A phenylalanine on a loop marks this site on the anti-sigma factor antagonist of a Bacteroidota bacterium, and both helices of an 80-residue minibinder gather around its ring.

Target sequence: MISISRINKAYILSFPDTSRFDIVLSKELEEQINQFTENGSCRIVLNLKGIHFIDSKGFAMLVRVAKMAEEKKYSFEICNVSEEVKELINIMDFNDVLKVFSERLVAPY

Starting binder: PSPEETEAAIEEYVAGQADDFQEFMDELLAELRRRLLEDFGVSEAETEAIIAEQRKKVPKKRPGFAAWQLRVLRKEAAAQ

A model of the two together, with the target as the first chain:
Amino acid sequence: MISISRINKAYILSFPDTSRFDIVLSKELEEQINQFTENGSCRIVLNLKGIHFIDSKGFAMLVRVAKMAEEKKYSFEICNVSEEVKELINIMDFNDVLKVFSERLVAPY
Amino acid sequence: PSPEETEAAIEEYVAGQADDFQEFMDELLAELRRRLLEDFGVSEAETEAIIAEQRKKVPKKRPGFAAWQLRVLRKEAAAQ
Repeated sequence: MISISRINKAYILSFPDTSRFDIVLSKELEEQINQFTENGSCRIVLNLKGIHFIDSKGFAMLVRVAKMAEEKKYSFEICNVSEEVKELINIMDFNDVLKVFSERLVAPY
Repeated sequence: PSPEETEAAIEEYVAGQADDFQEFMDELLAELRRRLLEDFGVSEAETEAIIAEQRKKVPKKRPGFAAWQLRVLRKEAAAQ
């Protein structure tokens, strides 16, 4: 289940009920972001607190979320990244991948 | 389940992720191609050169992701 907070112009998404970012969570995330109606000056913040494992479909969805943010003209941030997930981000060169899709990406960890 | 059965299940799970990884990389490269051609106006020749260079990185990323998944799942199992 995804916890969504709206603070000013930021959608802050948290995943308190799972330690794994997988295809099921990814589909729910995509559905939620598709319902966001604002354009420009908004931010999507993925709060990865508690996430320690990402499967291949989940990693693909992280990239797709950045693409969706660019399409809506939102910035995209990830925070509270565990040490395990930081390792994966480095292995996959995630920041370089995101530069393809979004000039609005802010990559704080 | 025994430690041997747990390890076998982890290895089988991670081996199954390889098809998902390949699908992800194919989709990523297809989207990169589309953006270079349509959004950034890069010529078809330069686009193909960029895609070829990115495709060279796939063989390194595939085993790295798999090794990471094994490491994390084994750590979880050991903590049981």

Every structure and outcome here comes from computation, and no affinity has been measured.

That ring is target Phe53. Nearby, binder Phe65 and Trp68 cover a hydrophobic patch that includes target Leu88, while the binder's first helix runs past target Ser56 toward the basic Arg64 and Lys67. All swaps are in the binder, and each variant is compared with the template, the best design so far.

## Variant 1: positions 21, 40 and 64

Swapping phenylalanine 21 to alanine, phenylalanine 40 to tryptophan and glycine 64 to proline is predicted to be strongly deleterious. No reliable binding arrangement emerges. Alanine removes the ring resting on target Met92, and proline may distort the second helix, whereas Phe40 only grazes the target to begin with.

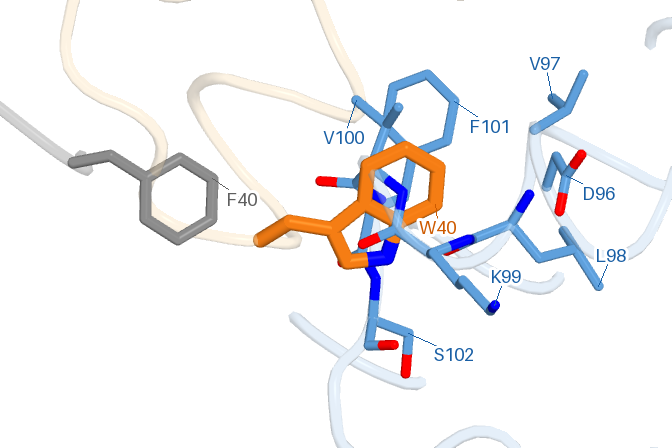
Phenylalanine 40 to tryptophan, overlaid on the template's pose, with the old side chain gray, the new one orange and target Asp96 through Ser102 blue. Dashes in these pictures mark polar contacts in a single prediction; the description keeps to bonds found in a majority of the models.

## Variant 2: positions 24 and 35

With phenylalanine 24 to tyrosine and arginine 35 to glutamine, the design is predicted to bind worse. Tyrosine keeps the packing against target Phe59, Ala60 and Val63, but glutamine loses arginine's hydrogen bonds to the backbone of target Val100 and Phe101. Either that loss or a hydroxyl in nonpolar surroundings could be responsible.

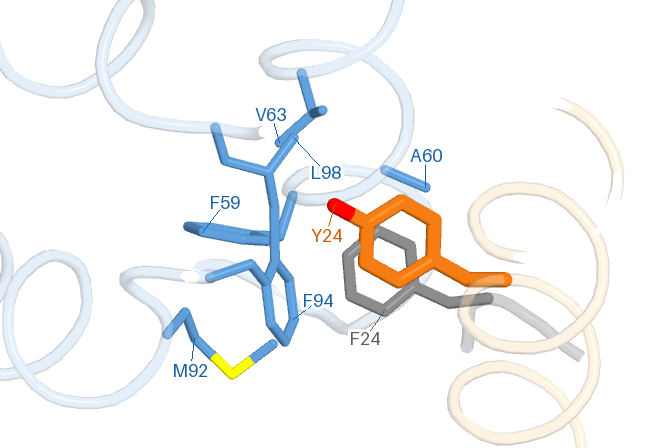
Phenylalanine 24 to tyrosine, beside target Phe59, Ala60 and Val63.

## Variant 3: positions 17 and 31

Changing glutamine 17 to serine and glutamate 31 to glutamine is predicted to be very damaging. Gln17 hydrogen-bonds with both the backbone and side chain of target Ser56, and serine appears too short to substitute. Neutralizing position 31 also removes a salt bridge to target Lys67.

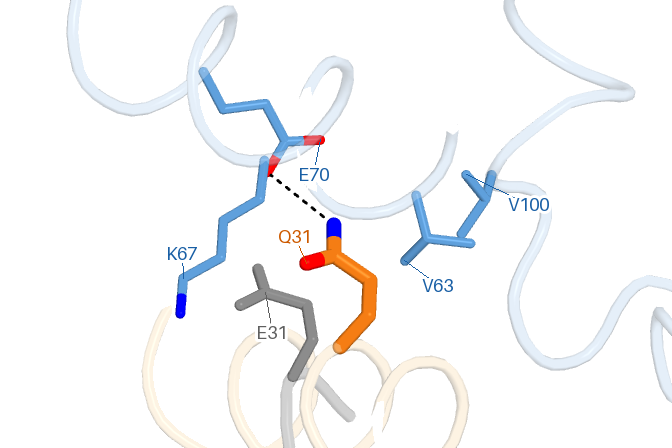
Glutamate 31 to glutamine near target Val63 and Lys67, with the template overlaid on the new pose.

## Variant 4: positions 28 and 57

Swapping leucine 28 to glutamate and lysine 57 to valine is predicted to be beneficial. Leu28 offers only nonpolar contact with target Val97 and Phe101, whereas glutamate forms salt bridges with target Arg64 and Lys67. On the second helix, valine replaces a lysine with no lasting partner and settles against target Val100. Charge pairing and added packing may both contribute, and this variant becomes the template.

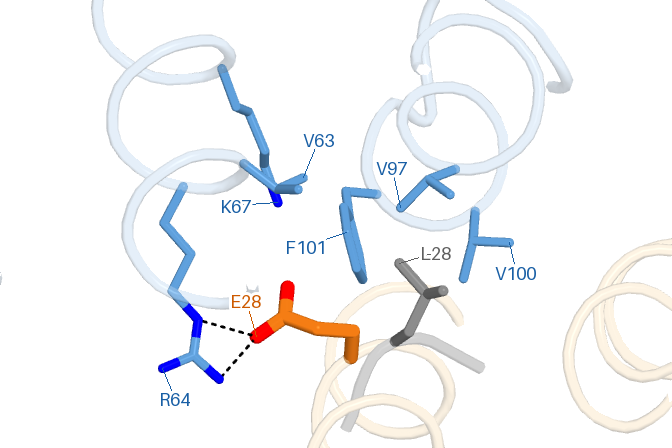
Leucine 28 to glutamate, with target Arg64, Lys67 and Phe101.

## Variant 5: positions 17 and 28

The pairing of glutamine 17 to serine with glutamate 28 to arginine is predicted to bind much worse. Serine again gives up the hydrogen bonds to target Ser56. Arginine replaces the new salt bridges with a positive charge close to target Lys67, a likely repulsion, and the binder shifts.

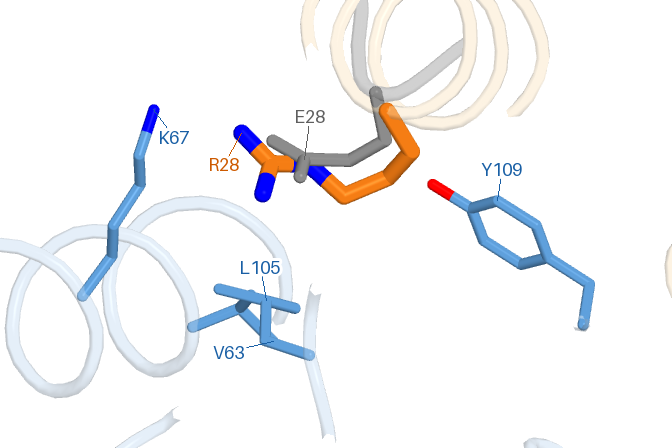
Glutamate 28 to arginine near target Val63 and Lys67, with the template overlaid on the new pose.

## Variant 6: positions 61 and 69

Together, lysine 61 to glutamine and glutamine 69 to leucine are predicted to be highly deleterious. The binder moves, and position 61 loses its salt bridge to target Asp96 and its hydrogen bonds to the target backbone. Leu69 still touches target Phe53 but has no amide to bond with the backbone of target Ile54. The two effects cannot be separated here.

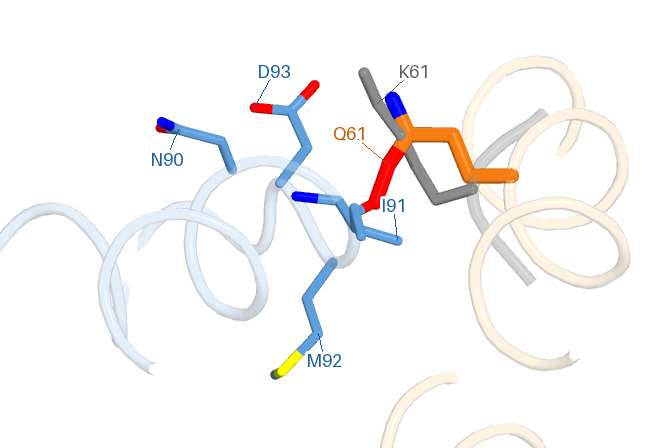
Lysine 61 to glutamine near target Ile91, Met92 and Asp93, with the template overlaid on the new pose.

## Variant 7: positions 35, 50 and 57

Combining arginine 35 to valine, isoleucine 50 to valine and valine 57 to asparagine is predicted to be severely damaging. The swaps respectively lose a salt bridge to target Glu103, packing on target Val106 and packing on target Val100. The binder changes position, plausibly because its hold on this stretch loosens.

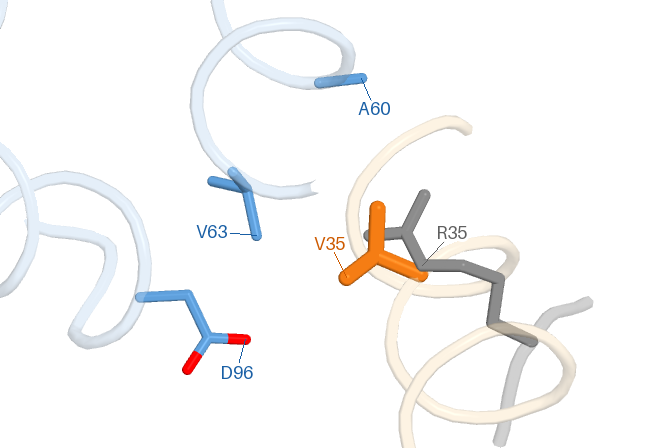
Arginine 35 to valine near target Ala60 and Val63, with the template overlaid on the new pose.

## Variant 8: positions 24 and 76

A design carrying phenylalanine 24 to tyrosine and glutamate 76 to isoleucine is predicted to bind far worse. It cannot be placed on the target with confidence. Isoleucine cannot reproduce the salt bridge from Glu76 to target Arg20, and tyrosine adds a polar group to the ring lying against target Ala60 and Phe101.

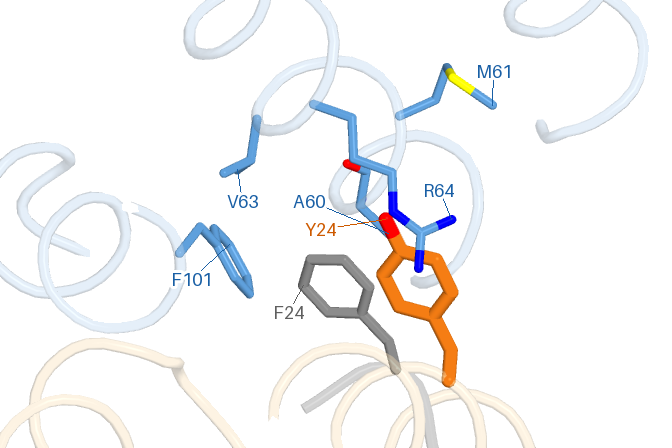
Phenylalanine 24 to tyrosine, overlaid on the template's pose near target Ala60, Arg64 and Phe101.

## Variant 9: positions 28 and 65

Changing glutamate 28 to leucine and phenylalanine 65 to leucine is predicted to be strongly deleterious. No dependable complex results. Leu28 forfeits the pairing with target Arg64 and Lys67, while Leu65 probably fills less of the space between target Phe59, Leu88 and Met92.

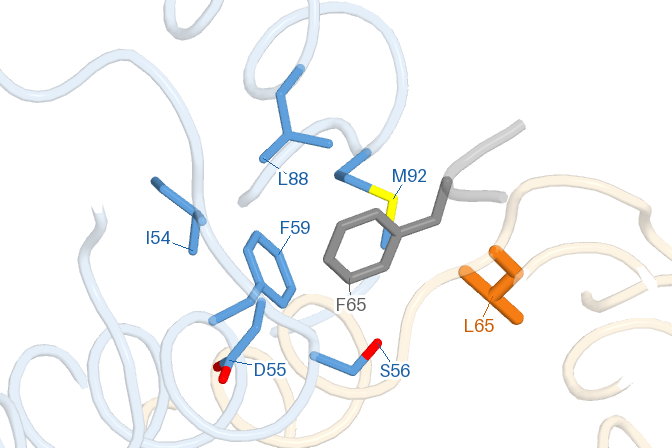
Phenylalanine 65 to leucine, overlaid on the template's pose near target Phe59, Leu88 and Met92.

## Variant 10: positions 13, 32 and 76

With tyrosine 13 to alanine, leucine 32 to alanine and glutamate 76 to isoleucine, the binder is predicted to bind much worse. Its placement becomes uncertain. The alanines trim side chains that lean on target Phe53 and on target Glu103 and Val106, and target Arg20 again loses its acidic partner.

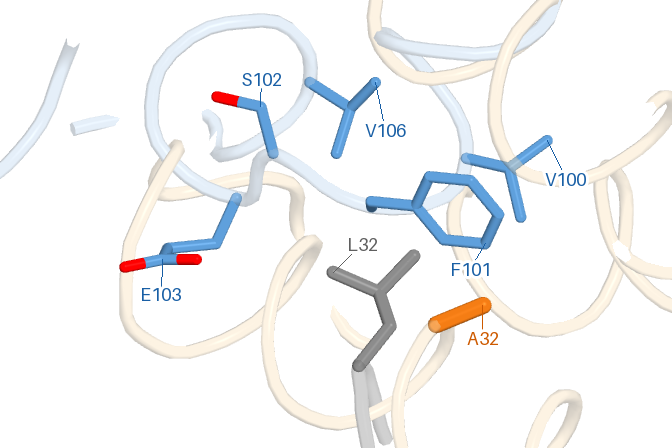
Leucine 32 to alanine, overlaid on the template's pose near target Glu103 and Val106.

## Variant 11: positions 19, 57 and 61

Combining aspartate 19 to glutamate, valine 57 to threonine and lysine 61 to glutamine is predicted to be advantageous. Threonine resembles valine in shape but carries a hydroxyl, and it trades packing on target Val100 for a hydrogen bond to target Asn95. Gln61 gives up the salt bridge to target Asp96 yet still packs on target Met92 and bonds to its backbone. Position 19 has no steady contact either way.

Binder Phe24 and Met25 also exchange target Phe101 for Leu98. All three swaps enter the template. Since Gln61 is acceptable here, Leu69 becomes the likelier cause of the setback in variant 6.

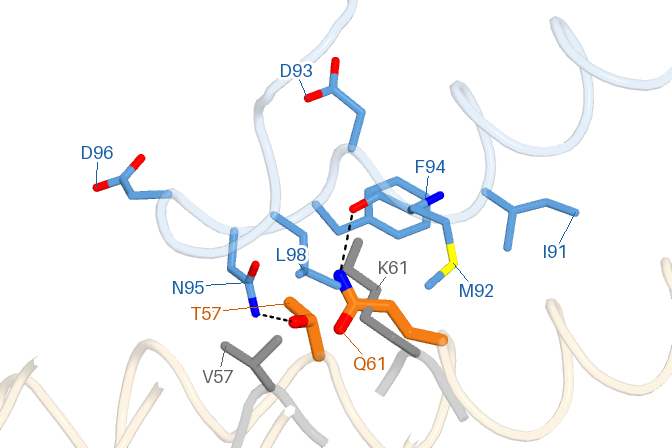
Lysine 61 to glutamine and valine 57 to threonine, with target Met92, Asn95 and Asp96.

## Variant 12: positions 64 and 65

Swapping glycine 64 to tyrosine and phenylalanine 65 to serine is predicted to be very damaging. The model finds no convincing fit. Small, polar serine would leave target Phe59, Leu88 and Met92 poorly covered, and a ring one position earlier apparently cannot compensate.

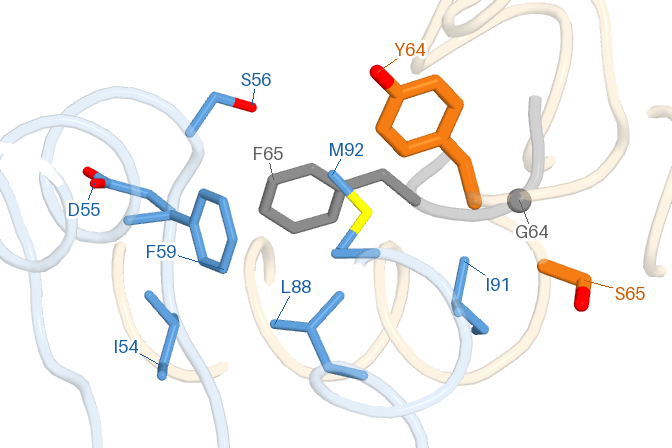
Phenylalanine 65 to serine and glycine 64 to tyrosine, overlaid on the template's pose near target Phe59, Leu88 and Ile91.

## Variant 13: positions 21, 28 and 61

Together, phenylalanine 21 to leucine, glutamate 28 to asparagine and glutamine 61 to asparagine are predicted to be highly deleterious. Leu21 still meets target Met92, and Asn61 bonds to the backbone of target Ile91 instead of Met92. Asn28 offers only a hydrogen bond to target Lys67 in place of the salt bridges, so lost charge may be part of the cost.

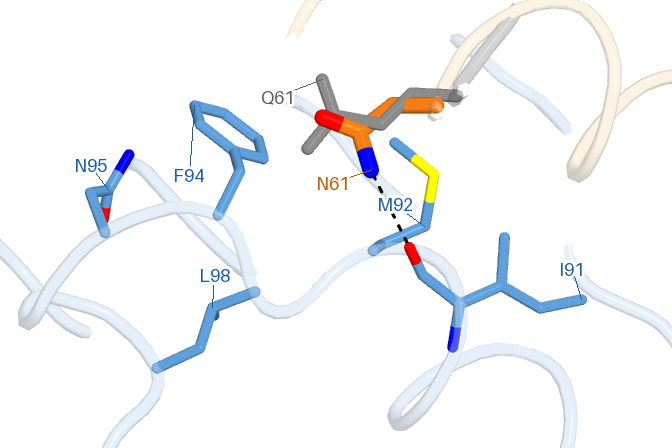
Glutamine 61 to asparagine, beside target Ile91, Met92 and Phe94.

## Variant 14: positions 24, 57 and 72

A binder with phenylalanine 24 to valine, threonine 57 to glutamine and valine 72 to asparagine is predicted to bind far worse. Without a trustworthy complex, only the old contacts offer clues. Valine is probably too small to span target Phe59, Val63 and Leu98, glutamine may not preserve the bond to target Asn95, and asparagine would bring polarity against target Phe53.

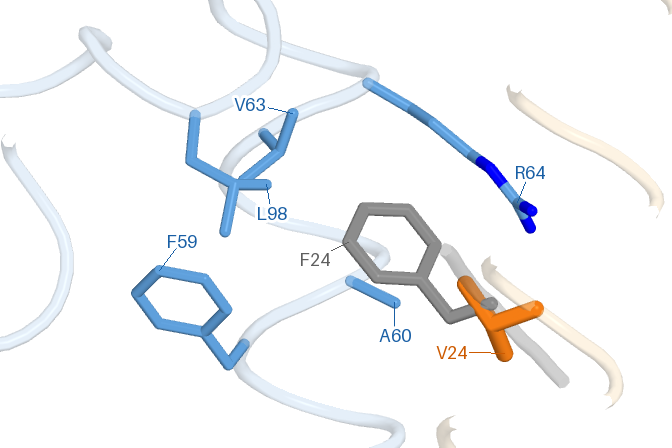
Phenylalanine 24 to valine, overlaid on the template's pose near target Phe59, Val63 and Leu98.

## Variant 15: positions 54 and 65

Changing glutamine 54 to alanine and phenylalanine 65 to tyrosine is predicted to be deleterious. Tyrosine retains the ring's packing and adds hydrogen bonds to the target backbone from Ile54 to Ser56, though binder Gln69 loses its own bond there. Alanine abandons glutamine's contacts with the target loop from Asn95 to Val97. The losses seem to outweigh the new bonds.

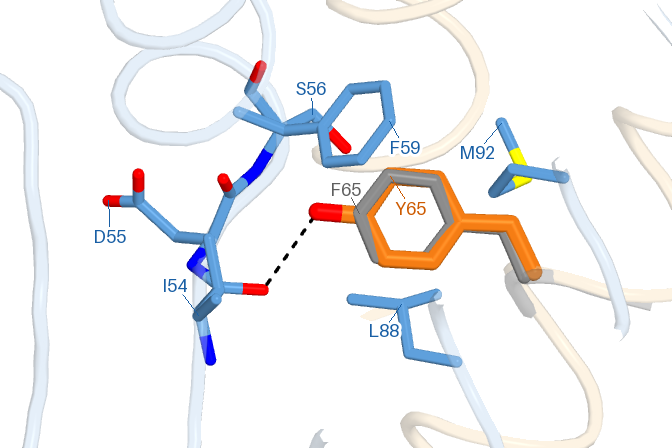
Phenylalanine 65 to tyrosine, with target Ile54, Asp55, Ser56 and Phe59.

## Variant 16: positions 28, 64 and 73

With glutamate 28 to glutamine, glycine 64 to threonine and leucine 73 to methionine, the design is predicted to bind worse. Thr64 gains packing on target Ile91, and Met73 stays against target Phe53. Gln28 matches glutamate in size and hydrogen-bonds to target Lys67 but cannot form salt bridges, again suggesting that charge matters.

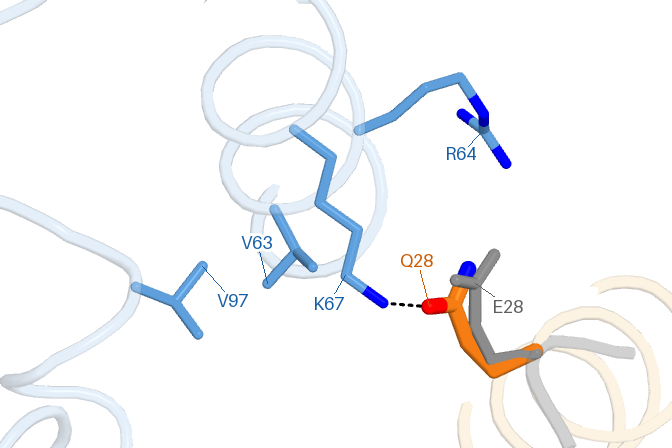
Glutamate 28 to glutamine, beside target Arg64, Lys67 and Val97.

## Variant 17: positions 25, 54 and 57

Swapping methionine 25 to lysine, glutamine 54 to alanine and threonine 57 to isoleucine is predicted to be severely damaging. The binding mode is left unresolved. All three positions face one target loop: lysine would bring charge to its nonpolar Val97 and Leu98, while the other swaps remove side chains that hydrogen-bond to it.

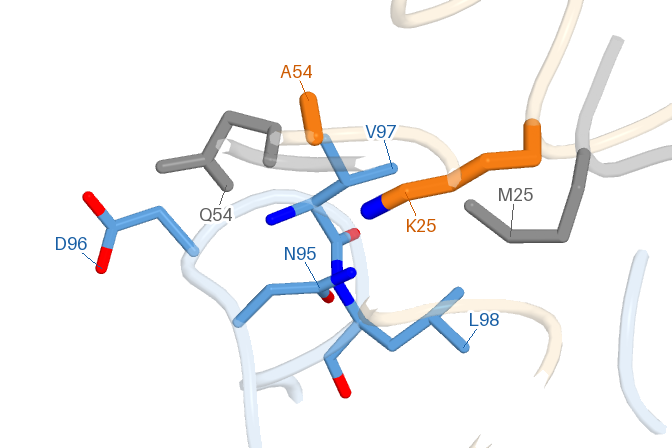
Glutamine 54 to alanine and methionine 25 to lysine, overlaid on the template's pose near target Asn95 through Leu98.

## Variant 18: positions 27 and 28

Changing glutamate 27 to methionine and glutamate 28 to glycine is predicted to be strongly deleterious. Neither new residue keeps a stable contact, so the salt bridges to target Arg64 and Lys67 disappear. Glycine may also destabilize the first helix.

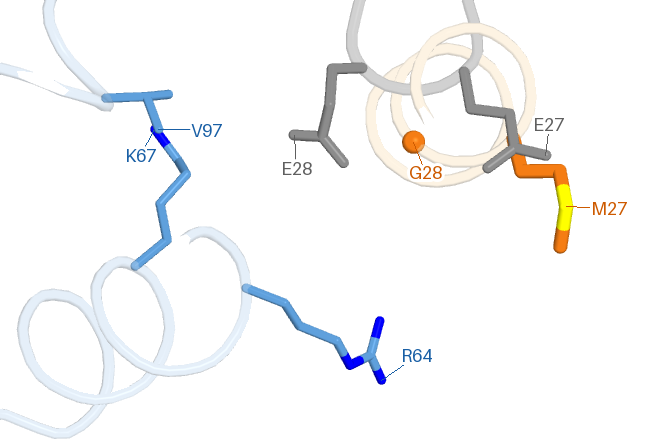
Glutamate 28 to glycine and glutamate 27 to methionine, with target Arg64, Lys67 and Val97.

## What this target wants

The best design is variant 11, which is predicted to bind far better than the start and has a confidently modelled interface. It carries aspartate 19 to glutamate, leucine 28 to glutamate, lysine 57 to threonine (by way of valine) and lysine 61 to glutamine.

Final binder: PSPEETEAAIEEYVAGQAEDFQEFMDEELAELRRRLLEDFGVSEAETEAIIAEQRKTVPKQRPGFAAWQLRVLRKEAAAQ

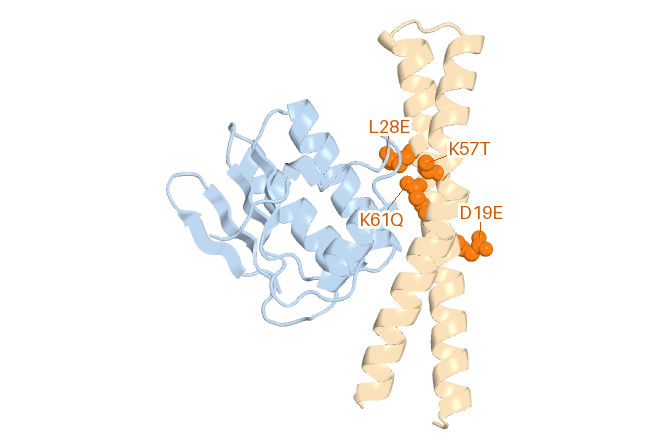
The final complex, with the target pale blue, the binder pale orange and side chains that differ from the start as orange spheres.

Because every variant combines swaps, lessons about single positions are inferences. The predictions favor an aromatic core, with binder Phe24 and Phe65 around target Phe59, and nonpolar contact from binder Tyr13 and Val72 to target Phe53. Binder Trp68 also packs broadly here, though it is never varied.

Around that core, they favor acids facing the target's basic residues: binder Glu28 for Arg64 and Lys67, Glu27 for Arg64, and Glu76 for Arg20. They also favor neutral hydrogen-bonding side chains, with binder Gln17 at target Ser56, Gln69 at target Ile54, Gln61 at target Met92, and Gln54 and Thr57 along the target's Asn95 loop, whose nonpolar part suits binder Met25.

The changes to avoid, according to these predictions, are shrinking the core rings, placing a neutral or positive residue at binder position 28, and shortening the glutamines that reach the target's backbone.